# A minibinder on the helices and loops of a response regulator

The surface covered by this binder is a largely nonpolar helical patch bordered by more polar loops. It belongs to a DNA-binding NarL/FixJ family response regulator from Enterobacillus tribolii.

Target sequence: MPCSTLPSDFIQFSHCSRRILVLEPADITWLGLCRLIETSGKKEIALMRVASADSLEQYISCYAPDMLLLTSVSYRDEILPLVQRLSEITLRYPSLPVTALLKQSIPYLAELLMAFGVTTVLMQSPPLEELADILTTPAHPASKSRGVQLSLNERNVAKALLSGYSVTRLARMLGKDVRTVSAQKRSVIHKLNMSNAGELQVLGGRLMTTEQGEEYEQAV

Starting binder, 94 residues: MLSKEEAFLELIKELEKYAKGYELIVLAGLVKLLIEGEPEERHEVLKKYKKEKGMEAVEKIVKEVAKAIKEAKGVDPNKIKELEEELKELKEEE

Modelled complex:
Amino acid sequence: MPCSTLPSDFIQFSHCSRRILVLEPADITWLGLCRLIETSGKKEIALMRVASADSLEQYISCYAPDMLLLTSVSYRDEILPLVQRLSEITLRYPSLPVTALLKQSIPYLAELLMAFGVTTVLMQSPPLEELADILTTPAHPASKSRGVQLSLNERNVAKALLSGYSVTRLARMLGKDVRTVSAQKRSVIHKLNMSNAGELQVLGGRLMTTEQGEEYEQAV
Amino acid sequence: MLSKEEAFLELIKELEKYAKGYELIVLAGLVKLLIEGEPEERHEVLKKYKKEKGMEAVEKIVKEVAKAIKEAKGVDPNKIKELEEELKELKEEE
């Protein structure tokens, strides 16, 4: 989609402004973020909203932001599609910092996001003053897990396993030895800082379950 | 009396006792909408918030905003009455 068809709705105060692309589908959350940044007095921040993960790469290529901020990471049934898009973005734009603000705590979600290239994950609710400072900081010194990003092959294996594929089925689909896929699974478990394979299975189940069980099995 | 910006900041600090992170960002948006929003937009958003968090959460935020309005300069005193009417309408929709 050409850049001329994208909405351009952002606040820009100077040519030296730090340009932050914000993935936020909800109008009220976007309004709140804008208000909090406005009251912080940080004039060097320019925010632009993207309402859908599907549009992220178009906005990145058109506007060349300094940071991507994800404020809606916690919609359980949306996390795996988001992780797929983040994997594509972080591989294509390796210098683009990505910060995620988690809506709710899911065990190992922060490790998963960082393993797919997210730079900073805010697990706890930061104080108001700290949030504005985080957005103006060019580098986040404390969040880096010492080279724990997954390789492209490991990302593909992780996504498939979290989606419910068995090692045996995945090996058959990829035309690979089961022992190769098993070794990649063990590497994924290690890089996510998990104790065992059961924790990967539990995470997969949590990411595929709706918040209410009644939506899990729609009657036909 | 506080300026509008000072009142907003003090209200956000009060809300930090009950909400953090993403939820605080949502509440900041609700506060701005309750103070400056059009009645129809305000009503629709509060209905959605009620559905997600319950009527007690709606009552809490409306009461906190009304309290902050009493402490602020230049805010229309009739706004409190508007917010009370909005709350009443939402209760009747249950």

All structures and binding effects here are computed, and none is measured. Each mutant is compared with the template, the best design so far.

## The binder's flanking helices

What does K48I do in the binder's helix 3? It is predicted to destabilize the complex severely. Lys48 has no lasting contact with the target, yet the mutant cannot be placed reliably, so the contacts leave this result unexplained.

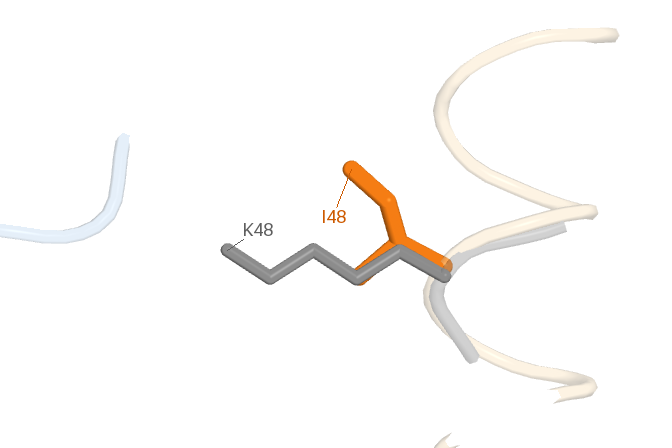
K48I laid onto the earlier pose, with no target residue near enough to draw; close-ups show old side chains in gray, new ones in orange and target residues in blue. In every panel, a dashed line is a polar contact in that particular model; a bond that most other predictions lack is treated as absent in the text.

How does E5V fare in helix 1? It is predicted to be tolerated. Glu5 only grazes the target's Arg35, and valine makes no stable contact, suggesting that this acid contributes little. The template keeps Glu5.

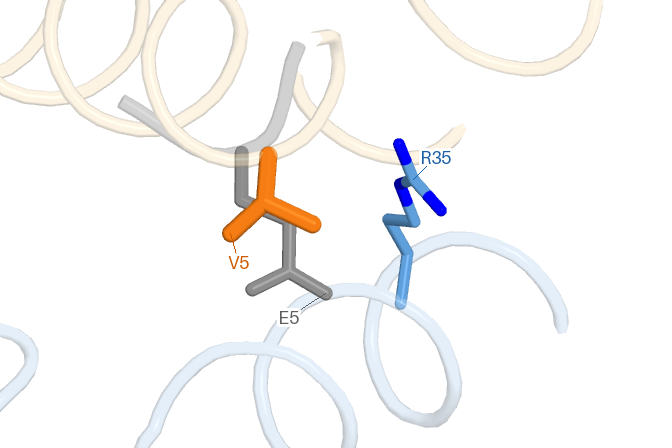
E5V with the target's Arg35.

What follows from I12F, further along that helix? Predicted affinity is lower. Ile12 rests against the target's Leu36, whereas the mutant has no dependable placement. Phenylalanine is also hydrophobic, so the ring's size or shape may be the difficulty.

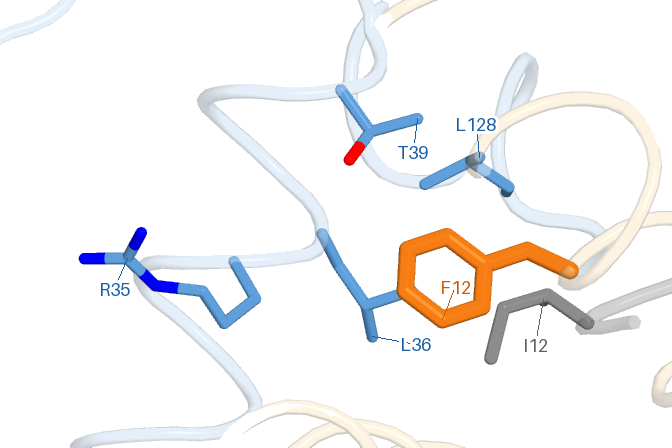
I12F with the target's Arg35, Leu36, Thr39 and Leu128.

## On and around the target's central helix

What is the effect of A28G in the binder's helix 2? It is predicted to weaken binding greatly. Ala28 nestles against the target's Gly32 and Leu36, and with glycine the binding position becomes uncertain. Removing the methyl group probably leaves a gap and may also loosen the helix.

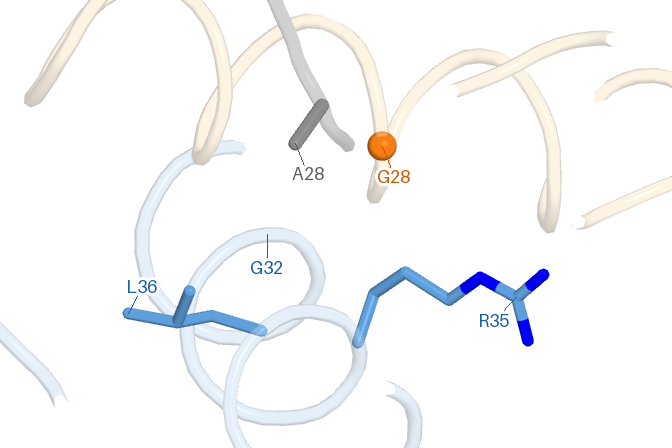
A28G with the target's Gly32, Arg35 and Leu36.

How about V45A in helix 3? This change is predicted to stabilize the complex. Val45 presses against the target's Ile28, which alanine merely brushes, while the binder's Leu33 gains contact with the target's Leu31. The smaller side chain may let helix 2 settle more snugly. This mutant becomes the template.

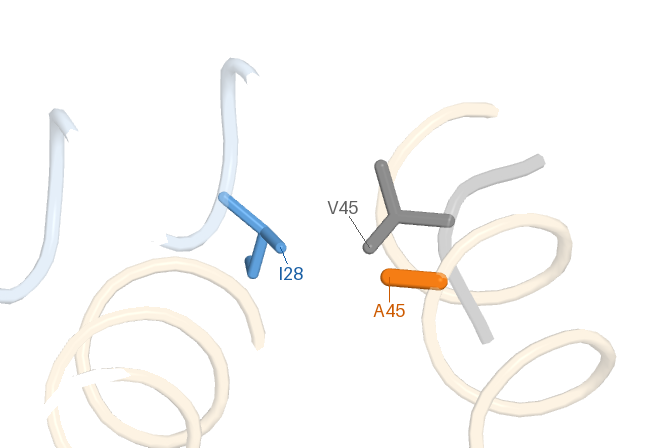
V45A with the target's Ile28.

What does K48I do on this template? It is again predicted to be damaging, though less so. Neither side chain holds a contact with the target, and the binder's Lys20 gains a backbone hydrogen bond to the target's Ser125. Nothing in these contacts accounts for the loss, and Lys48 stays.

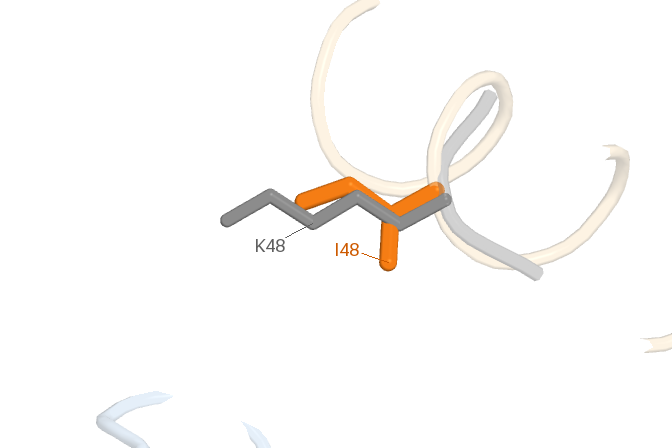
K48I, with no target residue near enough to draw.

Where does K32A, in helix 2, leave the design? Predicted affinity is much higher. Lys32 touches the target's Leu31 but puts a positive charge near its Arg35, whereas alanine fits against both. The binder's Phe8 also gains contact with the target's Leu36, and its Tyr22 with Ser72. Relief of charge repulsion is a likely cause, although smaller size may help too. K32A joins V45A in the template.

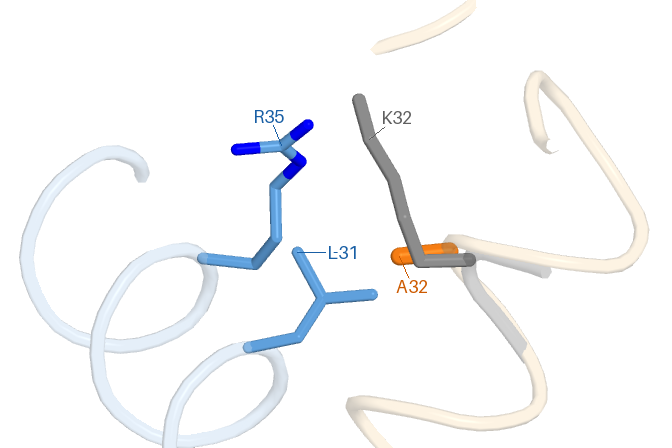
K32A with the target's Leu31 and Arg35.

What happens with G29L, in the same helix? The mutant is predicted to weaken binding sharply. Gly29 lightly touches the target's Ile28, Leu31 and Gly32, and leucine leaves no trustworthy binding arrangement. The helices probably pass too close here to admit a bulky side chain.

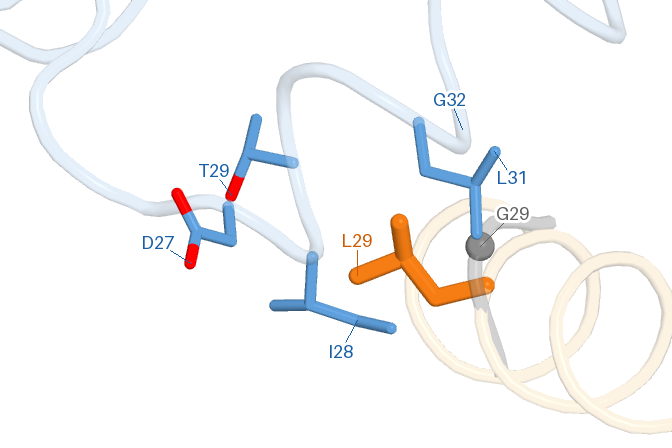
G29L laid onto the earlier pose, with the target's Asp27, Ile28, Thr29, Leu31 and Gly32.

Does A7Q in helix 1 make a difference? Predicted affinity is essentially unchanged. Neither side chain engages the target, but the binder shifts: its Lys48 forms a salt bridge with the target's Asp27, its Tyr49 meets Ile28, and its Tyr22 loses Ser72. These differences bring no clear net gain, and the template keeps Ala7.

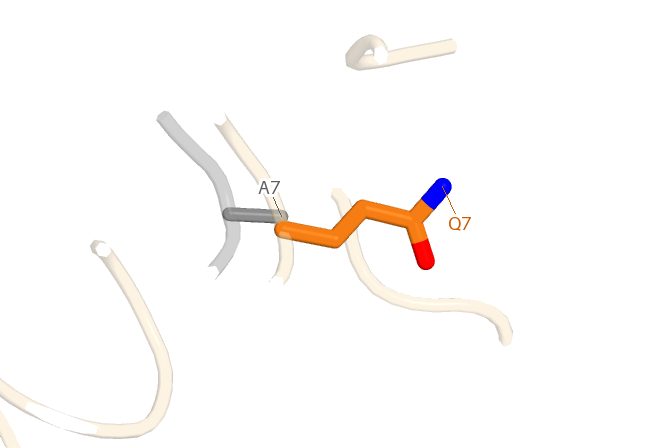
A7Q, with no target residue near enough to draw.

## The target's loops

What comes of Y22T, near the start of the binder's helix 2? It is predicted to be tolerated. Tyr22 hydrogen-bonds to the target's Thr29 and lies against Thr71, Ser72 and Lys103. Threonine bonds to the Thr71 backbone instead and still touches Ser72 and Lys103. Elsewhere, the binder's Val26 meets Thr29 and its Glu16 bonds to the target's Leu128 backbone. The ring appears replaceable, but Tyr22 stays.

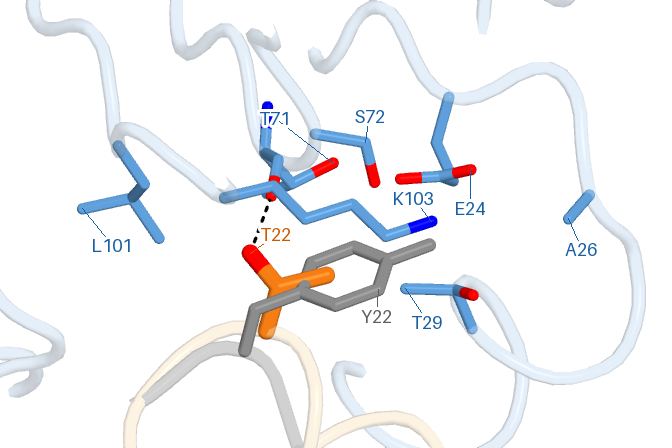
Y22T with target residues including Thr29, Thr71, Ser72 and Lys103.

And what of Y22A? It is predicted to destabilize the complex. Of the tyrosine's target partners, alanine retains only Lys103. The same Val26 and Glu16 contacts appear as with threonine, so the difference probably lies in the missing hydrogen bond and reduced loop contact at position 22.

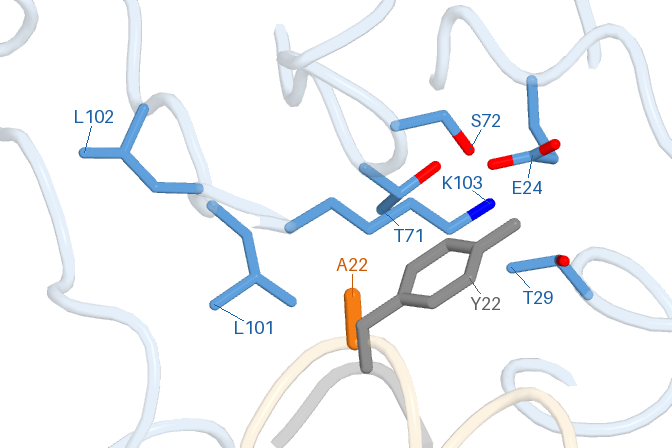
Y22A with target residues including Thr29, Thr71, Ser72 and Lys103.

How does K20R, in a binder loop, compare? Predicted binding stays about level. Lys20 skims the target's Ser125, arginine contacts it more fully, and the binder's Glu16 again bonds to the Leu128 backbone. Extra contact at this edge seems to add little, and the change is not kept.

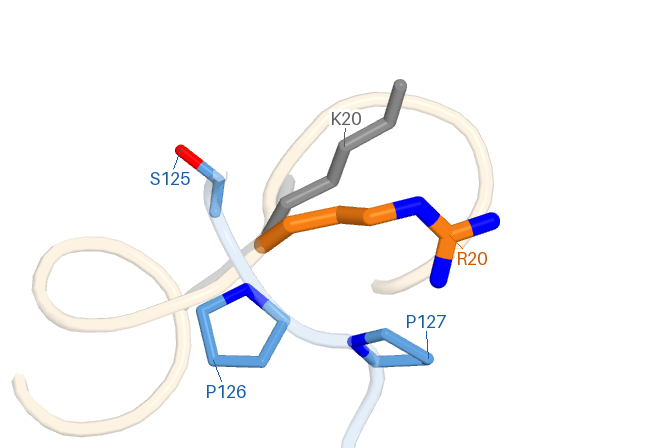
K20R with the target's Ser125, Pro126 and Pro127.

## The face of binder helices 1 and 2

What is the result of I25Q in helix 2? It is predicted to be highly damaging. Ile25 spans the target's Thr29, Gly32, Leu33 and Leu36, while glutamine keeps only Thr29. The binder's Leu9 also loses the target's Thr39. A polar amide seems poorly suited to this largely nonpolar hollow.

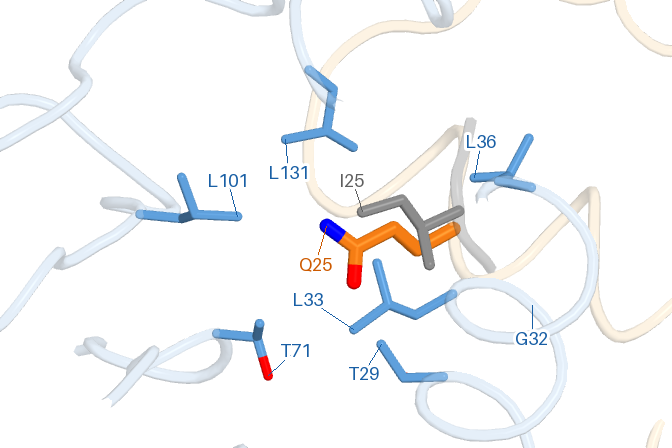
I25Q with target residues including Thr29, Gly32, Leu33 and Leu36.

How does the complex respond to G29Q? Predicted affinity falls steeply. The binder adopts a different pose, in which glutamine trades glycine's light contacts on the target helix for hydrogen bonds to the target's Ser72 and Thr71 backbone, plus contact with Lys103. As with leucine, the original arrangement probably lacks room, and the new bonds do not compensate.

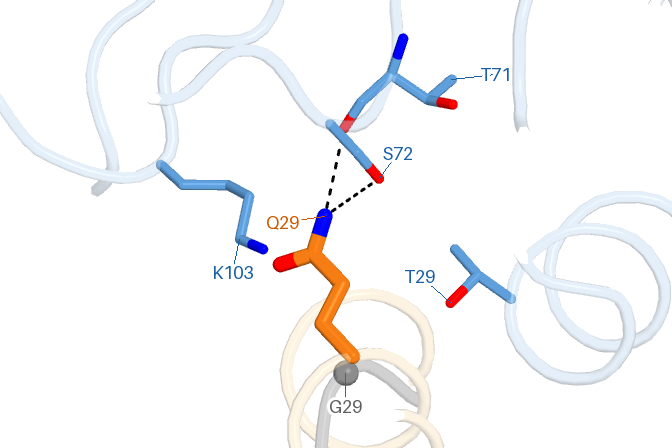
G29Q with the old binder laid onto the new pose, showing the target's Thr29, Thr71, Ser72 and Lys103.

What does F8Q do in helix 1? It is predicted to weaken binding. Phe8 covers the target's Arg35, Leu36 and Thr39, whereas glutamine offers just a hydrogen bond to Arg35. The binder's Ile12, Lys13 and Leu24 pick up contacts with Arg35, Thr39 and Leu36 respectively, and its Tyr22 loses Ser72. The ring's broad nonpolar surface is apparently worth more than these replacements.

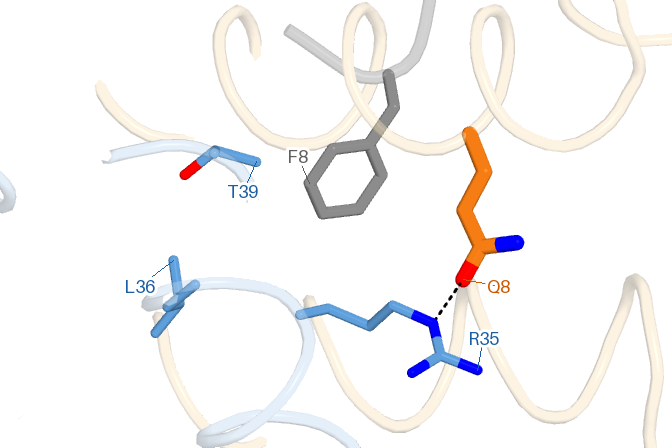
F8Q with the target's Arg35, Leu36 and Thr39.

Back in helix 2, how does Y22H fare? Its predicted affinity roughly matches the template's. Histidine gives up the tyrosine's contacts with the target's Thr29 and Thr71, but hydrogen-bonds to Ser72 and still touches Lys103. Together with threonine and alanine, this suggests that having a hydrogen bond matters more than its exact partner. The template is unchanged.

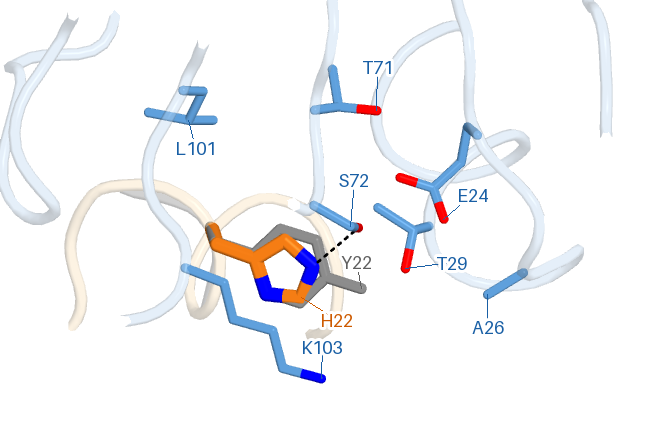
Y22H with target residues including Thr29, Thr71, Ser72 and Lys103.

What about I12V in helix 1? It is predicted to be tolerated, and is not carried forward. Like isoleucine, valine leans on the target's Leu36, and the binder's Glu16 gains its bond to the Leu128 backbone. Given the phenylalanine result, a compact branched side chain appears to suit this spot.

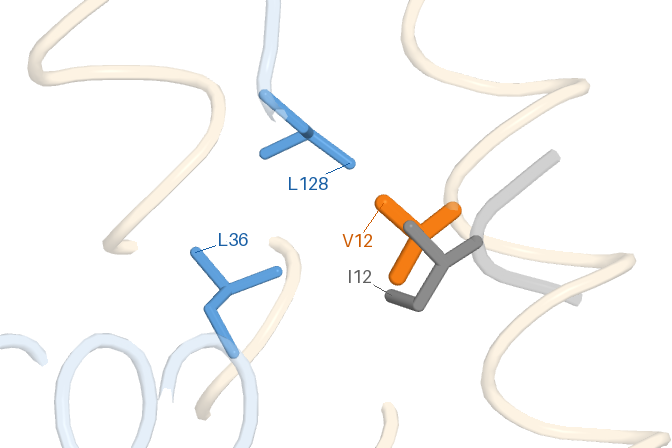
I12V with the target's Leu36 and Leu128.

## The whole interface

The best design is K32A/V45A, with a confidently modelled interface and much higher predicted affinity than the starting binder.

Final sequence: MLSKEEAFLELIKELEKYAKGYELIVLAGLVALLIEGEPEERHEALKKYKKEKGMEAVEKIVKEVAKAIKEAKGVDPNKIKELEEELKELKEEE

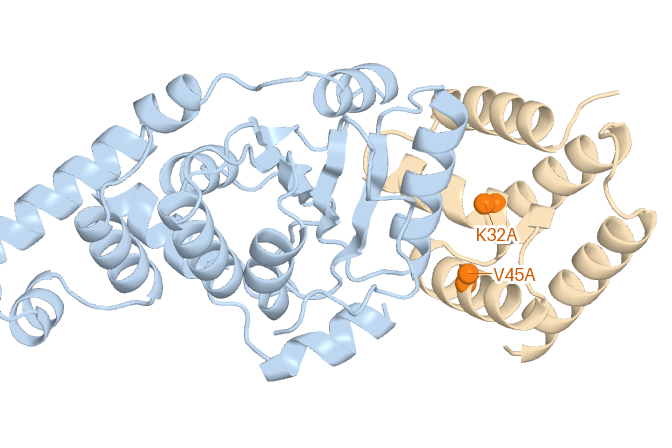
The final complex, with the target in pale blue, the binder in pale orange and the changed side chains as orange spheres.

The predictions favor a close, nonpolar fit along the target's helix from Ile28 to Thr39. On the binder, Ile25 and Ala28 cover the target's Gly32 and Leu36, Phe8 spreads over Arg35, Leu36 and Thr39, and isoleucine or valine serves at position 12. The binder's Leu30 and Leu33 meet the target's Ile28, though neither was varied. Small residues are preferred at the tight spots: glycine at binder position 29 and alanine at 32 and 45. Facing the target's loops, position 22 does best with a hydrogen-bonding side chain such as tyrosine, threonine or histidine.

The predictions argue against lysine at binder position 32 beside the target's Arg35, bulk at 29, phenylalanine at 12, glutamine at 8 or 25, glycine at 28 and alanine at 22. They also favor lysine over isoleucine at 48, for reasons the contacts do not settle.